Side-chain swaps in a minibinder against a LamG-like protein

The target was a bacterial LamG-like jellyroll fold domain-containing protein.

Target sequence: MTGGATWATGNSGNAVDLDGTNGYVALPSSVVSSAATATVTAWVNLDTVSTWSRIFDFGTGGNTYMFLTPKGSTSKIRFAIKLNGSSEQIINGTAALPTGGWHHVAVTLNGSTGTLYVDGQIVGSNSGMTIKPSDLGVTTQNWIGRSQFPDPYLDGRVDDFRIYDRSLSTAEVLGVMNGL

Starting 71-residue binder: LAYPEPLLVLRAIPGPSGLLLLAHAPNQDIFVFADPGGEQRFVPRRDMSPEERRLAAEFERREEERRRRAR

This is the structural model for those sequences.
Amino acid sequence: MTGGATWATGNSGNAVDLDGTNGYVALPSSVVSSAATATVTAWVNLDTVSTWSRIFDFGTGGNTYMFLTPKGSTSKIRFAIKLNGSSEQIINGTAALPTGGWHHVAVTLNGSTGTLYVDGQIVGSNSGMTIKPSDLGVTTQNWIGRSQFPDPYLDGRVDDFRIYDRSLSTAEVLGVMNGL
Amino acid sequence: LAYPEPLLVLRAIPGPSGLLLLAHAPNQDIFVFADPGGEQRFVPRRDMSPEERRLAAEFERREEERRRRAR
């Protein structure tokens, strides 16, 4: 943990509390480099929601990344993935992630189909995806709470952050949310 | 329902230092330990200190509990 990161009460035990100033968590460089399909899940409790802050951002700078933001430019939760030389591919949800409570988020990537979940419910999908997590190669900046860009840092708590190398079904996402 | 096996889990484990634990399934047992305000350490299982082994064991115990619920 780096900067303004501390420990706090989580959804099921303890969580990382990120202060919105300069706190983040760095993850190993090979988290998704072998994953043609993937799922990322977490419990999140935001104190504030700043546009373009990151729940996670795995990348090697501004041209090669995948991220989940609780609020994109359209004021909705968004997953995005990008390769250098290609257009960004996105999944928008229906709203920004709320503040002041625990919410479960998940994104699944399965071939051409990406699906975004909030609290076990599908809130968005994209059936035209062509970029897989493994296409990003070995990403060198793999963060919880920090962006590849000079965006605001995440202000809230993160608990039970998980990465899978397969696309979990809706039933499996619900199971993970409920403590499997 | 079978328990979905993750590549990586980040959990905060209670203790005096408030450590973060990360575990990779199946080919590399590397844990990440972070102290408040300190740098992160990537520690293979065989290189762990006694406190790191205790925290890793608690993490693994909690994950095994989840596996039992799925069975």

All structures and effects on binding here were computed, so they are plausible estimates rather than measurements.

Variant 1. L8D/L19W/Q40A/E63K likely disfavored complex formation, and strongly. In the template, the best design so far, Leu8 of the binder's first strand lay against the target's Ile163 and shared backbone hydrogen bonding with it. Binder Gln40 bonded to the backbone of target Ala26, binder Glu63 formed a salt bridge with target Arg162, and binder Leu19 only grazed target Trp7. The variant could not be placed reliably. A charge in a hydrophobic spot, a lost hydrogen bond and a reversed charge were all plausible costs, but they could not be separated.

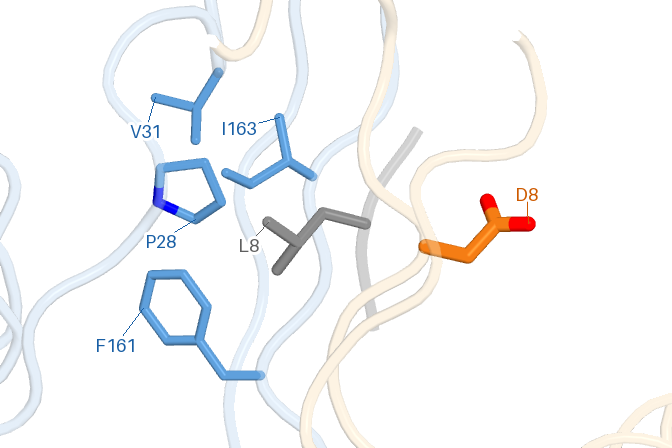
L8D near target Pro28, Val31, Phe161 and Ile163, with the variant laid onto the template's pose, the old side chain gray, the new one orange and target residues blue. In every panel, a dashed line is a polar contact in that particular model; the text follows the consensus of the predictions, so the two can differ.

Variant 2. For Q40Y, the predicted verdict was destabilizing for binding. Tyr40, in the binder's fifth strand, touched the target's Ala26 and bonded to its backbone, as glutamine had. The binder's helix even added contacts with target Gly179 and Leu180. The contacts therefore did not explain the loss, and the starting design remained the template.

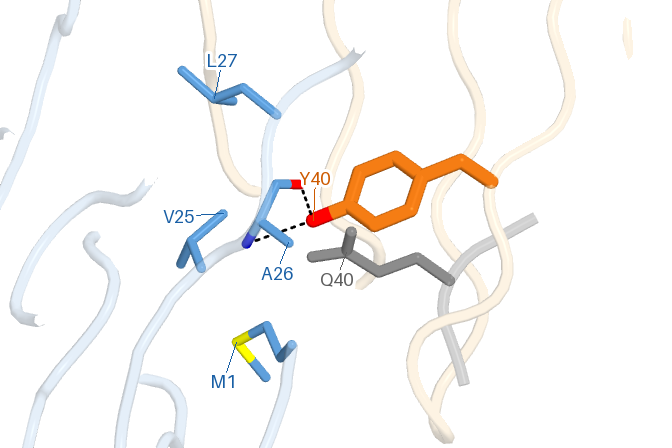
Q40Y with target Val25, Ala26 and Leu27.

Variant 3. Binding under R69D/A70D was predicted to be impaired. Both positions lay at the end of the binder's helix, where Arg69 brushed the target's Gly179 and Leu180, and Ala70 brushed Leu180. Asp69 made no lasting contact, while Asp70 settled against Leu180. Because the target chain ended there in a carboxylate, added negative charge may have been unwelcome.

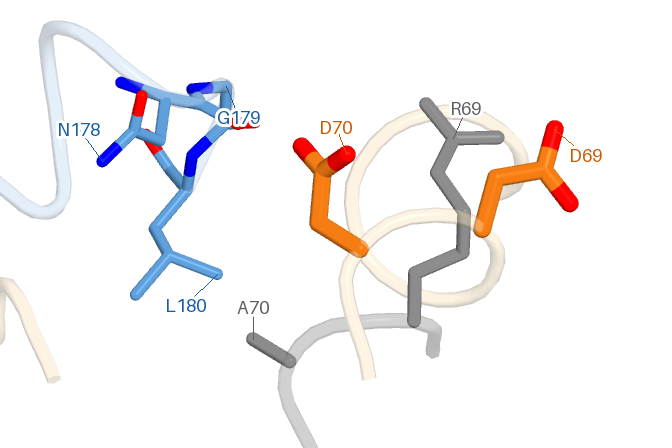
R69D/A70D with target Asn178, Gly179 and Leu180, the old binder laid onto the new pose.

Variant 4. R66V likely worked against complex formation. From the binder's helix, Arg66 had formed a salt bridge with the target's Asp160 and hydrogen bonds to the backbone of Val176, Gly179 and Leu180. Valine kept only a contact with Leu180. The swap removed a positive charge from beside target Arg162, but that relief apparently counted for less than arginine's reach and polar bonds.

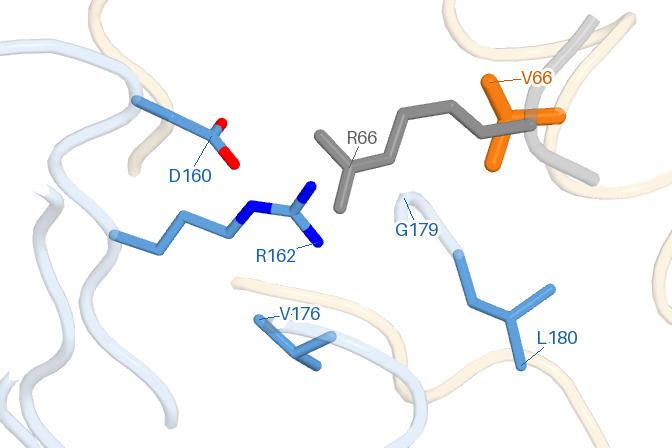
R66V with target Asp160, Arg162, Val176, Gly179 and Leu180.

Variant 5. The computed verdict on V9S was weaker binding. Val9 sat in the binder's first strand and rested against the target's Arg162, while the binder residues on either side made backbone bonds to the target. With serine, no dependable pose emerged. Valine is branched at its beta carbon and favors an extended strand, so serine may have cost both strand stability and nonpolar contact.

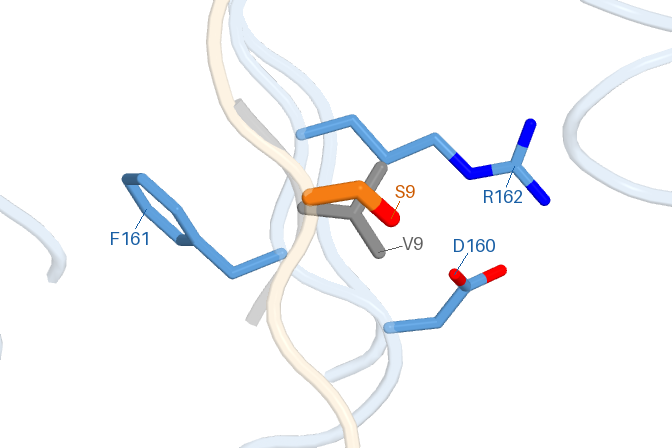
V9S with target Asp160, Phe161 and Arg162.

Variant 6. Binding under E5Q/L8F/L10I/P36F was expected to suffer. The binder's Leu8 and Leu10 had paired through their backbones with the target's Ile163 and Phe161, whereas its Glu5 and Pro36 were peripheral, skimming target Tyr164 and Trp7. The variant's position on the target was uncertain. Both strand residues stayed hydrophobic, so their shape may have mattered, although the loop swaps could also have been responsible.

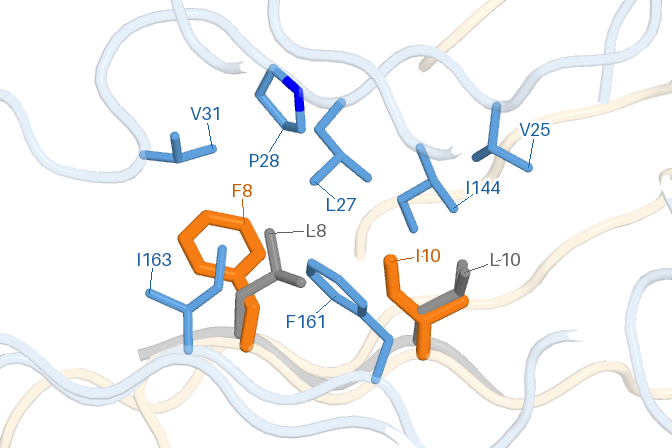
L8F/L10I with target Val25, Leu27, Ile144, Phe161 and Ile163.

Variant 7. E5A/G18P/L22Y/E63D likely hindered complex formation. The binder's Gly18 and Leu22, in its third strand, had no steady contact with the target, and Glu5 had very little. No trustworthy arrangement was found after the swaps. Proline could have distorted the binder's strand, and the shorter Asp63 might have reached target Arg162 less easily, but neither idea was tested alone.

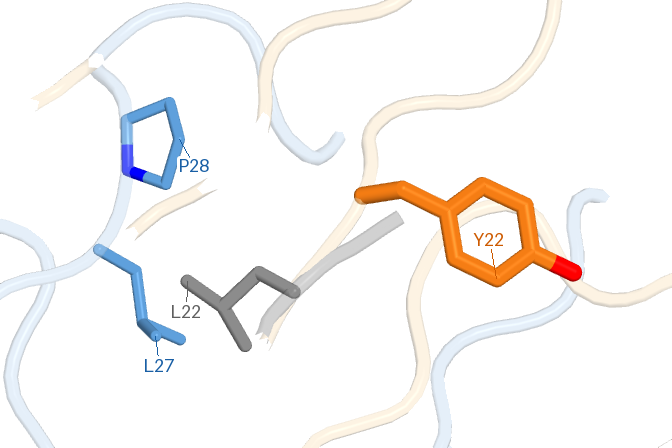
L22Y with target Leu27 and Pro28.

Variant 8. For E5N/L10F/L22V/E63K, the prediction was a less stable complex. The pose was again unresolved. Lysine at binder position 63 replaced a salt-bridge partner of the target's Arg162 with a like charge, while Phe10 added bulk to the strand that had paired with target Phe161. E63K had also appeared in variant 1, which made it a suspect without establishing its own effect.

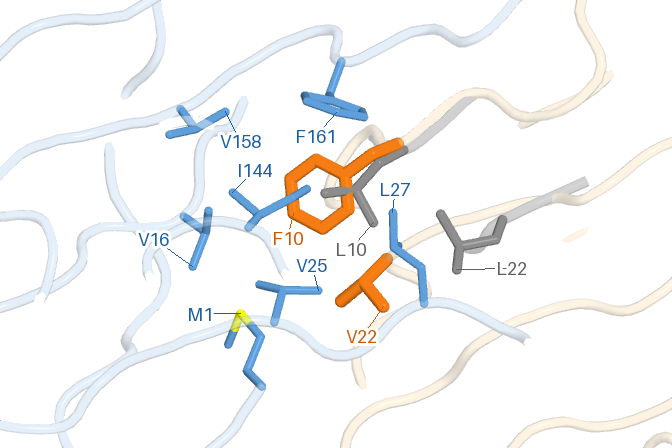
L10F/L22V with target Val16, Val25, Leu27, Ile144 and Phe161.

Variant 9. Modelled binding under L22N/R66M was impaired, and the variant had no well-defined placement. Methionine offered much of arginine's length, but neither its charge for the target's Asp160 nor its hydrogen-bond donors for the nearby backbone. That agreed with variant 4. However, Asn22 also put a polar group into a binder strand, at a site without steady target contact, and may have disturbed the fold.

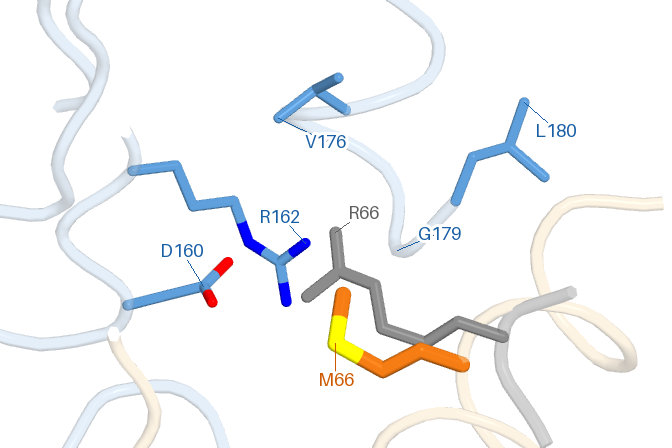
R66M with target Asp160, Arg162, Val176, Gly179 and Leu180, the variant laid onto the template's pose.

Variant 10. V9F likely made complex formation less favorable. The binder's Val9 had fitted against the target's Arg162, but with phenylalanine the chains could not be docked with confidence. Since both a small polar residue and a large aromatic one had fared worse, the site seemed to need a particular size and shape as well as hydrophobicity.

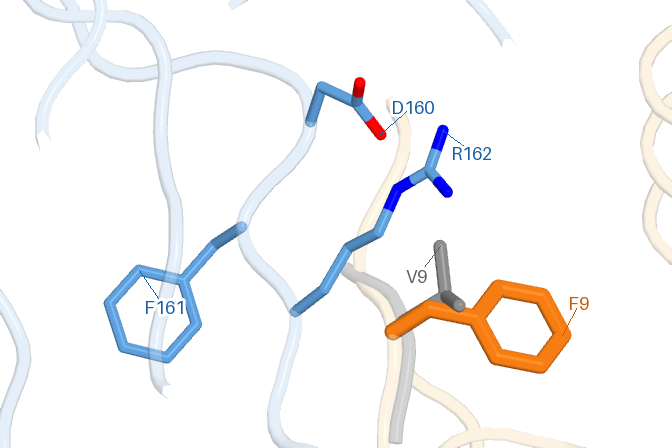
V9F with target Asp160, Phe161 and Arg162.

Variant 11. The predicted verdict on V9F/Q40F/F42E/R69L was strongly destabilizing, with no reliable pose. V9F had already been unfavorable alone. In addition, Phe40 could not make glutamine's side-chain hydrogen bond to the target's Ala26, and Glu42 brought a charge where phenylalanine had covered target Leu27 and Pro28. Leu69 replaced an arginine that scarcely reached the target. The shares of the extra loss were unknown.

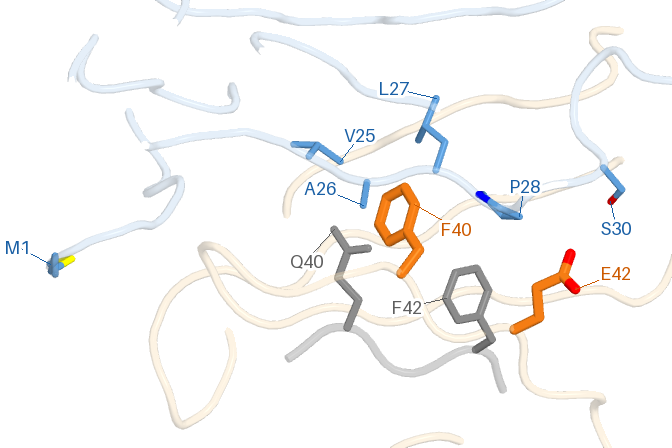
Q40F/F42E with target Val25, Ala26, Leu27 and Pro28.

Variant 12. Binding under A34R/M48L was predicted to be greatly improved. Ala34, in the binder's fourth strand, had touched the target's Met1. Arginine reached further, bonding to the backbone of target Tyr24 and lying along Val25. Binder Leu8 also gained contact with target Phe161, and binder Ala12 traded its contact with target Asn14 for a hydrogen bond to Asp159. Position 48 had no steady target contact before or after, so Arg34 was the likelier cause, though it was not isolated. This variant became the template.

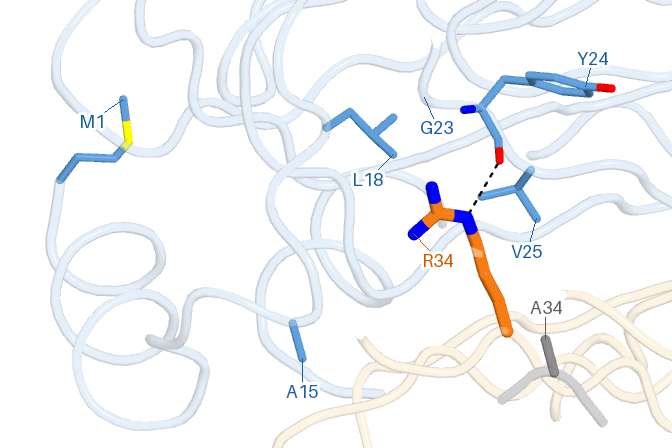
A34R with target Met1, Tyr24 and Val25.

Variant 13. V9M likely disfavored complex formation by a wide margin. Met9 still touched the target's Arg162, and binder Arg11 gained a salt bridge with target Asp160. However, binder Leu8 lost contact with target Phe161, and binder Arg34 with target Val25. These shifts hardly explained so large a drop, but the result again suggested that compact, beta-branched valine set the strand best. The template kept Val9.

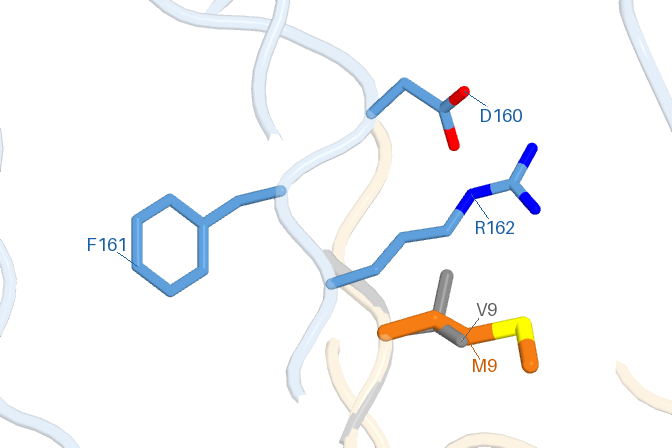
V9M with target Asp160, Phe161 and Arg162.

Variant 14. For Y3E/P6L/L7S/A12Y, the computed verdict was destabilizing. Binder Glu3 lost tyrosine's contacts with the target's Arg162 and Leu180, while Leu6 stayed against target Tyr164. Binder Ser7 kept the backbone pairing with target Ile163 but no longer covered Tyr164 and Asp165. Binder Tyr12 met target Trp7 and Asn14, replacing alanine's bond to Asp159. The pose shifted, and binder Arg34 left target Tyr24 and Val25. The new contacts apparently did not repay these losses.

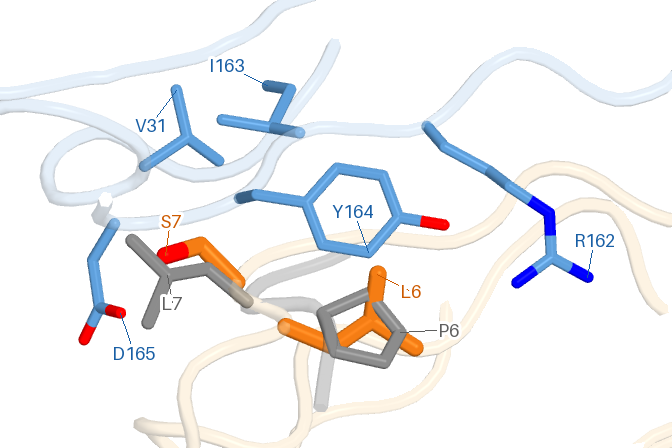
P6L/L7S with target Ile163, Tyr164 and Asp165.

Variant 15. Binding under F42V was predicted to be improved. Phe42, in the binder's fifth strand, had spread across the target's Ala26, Leu27 and Pro28, whereas valine touched only Pro28. Meanwhile, binder Leu10 gained contact with target Val16, Val25 and Ile144. The smaller side chain may have let the binder settle further into this hydrophobic patch. Some gains of variant 12 disappeared, including the bond from binder Arg34 to target Tyr24, yet this variant became the template.

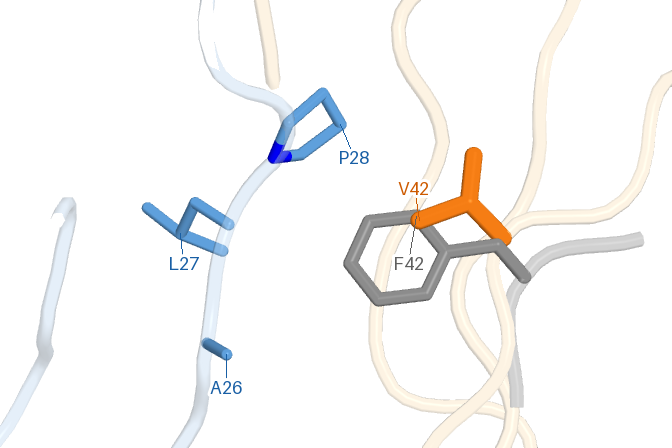
F42V with target Ala26, Leu27 and Pro28.

Variant 16. I13V/G15S/R34Q/G37N likely favored complex formation. In the template, binder Arg34 now bonded to the backbone of the target's Ala5. Glutamine kept that bond and also nestled against Ala5, so a positive charge seemed unnecessary. The other swapped positions had no steady target contact before or after. Elsewhere, binder Tyr3 gained contact with target Glu172 and Val176, and binder Pro4 with target Arg166. No single swap could be credited, and all were carried forward.

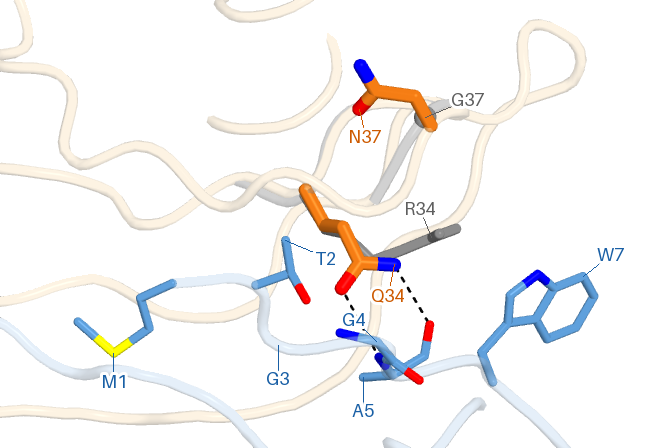
R34Q/G37N with target Met1, Gly4, Ala5 and Trp7.

Variant 16 was the best design overall. It differed from the start by I13V/G15S/A34Q/G37N/F42V/M48L and was predicted to bind far better, with a confidently modelled interface.

Final binder: LAYPEPLLVLRAVPSPSGLLLLAHAPNQDIFVFQDPNGEQRVVPRRDLSPEERRLAAEFERREEERRRRAR

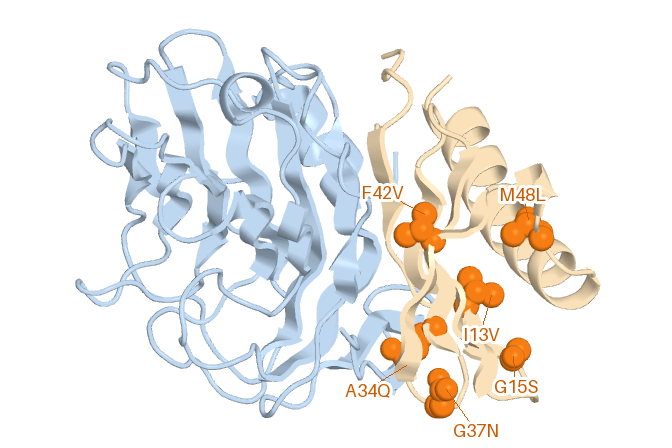
The final complex, with the target pale blue, the binder pale orange and side chains that differ from the start shown as orange spheres.

The predictions favored a binder strand, positions 7 to 10, paired through its backbone with the target's Asp160 to Ile163. In the best design, leucines at 7, 8 and 10 covered target residues including Tyr164, Phe161, Val16, Val25 and Ile144, with binder Tyr3, Pro4 and Pro6 extending the interface. Position 9 did best with valine, ahead of serine, phenylalanine and methionine.

On the binder's helix, the predictions favored Arg66 for target Asp160 and the backbone near the chain's end, and were consistent with keeping Glu63 opposite target Arg162. In the binder's sheet, they favored valine over phenylalanine at 42, beside target Pro28, and glutamine over tyrosine at 40. Position 34 appeared to suit a polar side chain able to reach the target's backbone. The changes to avoid were replacing Val9, removing the polar head of Arg66 and making the helix end acidic. On the weaker evidence of combined swaps, a charge at 8 or 42 and lysine at 63 also looked unfavorable.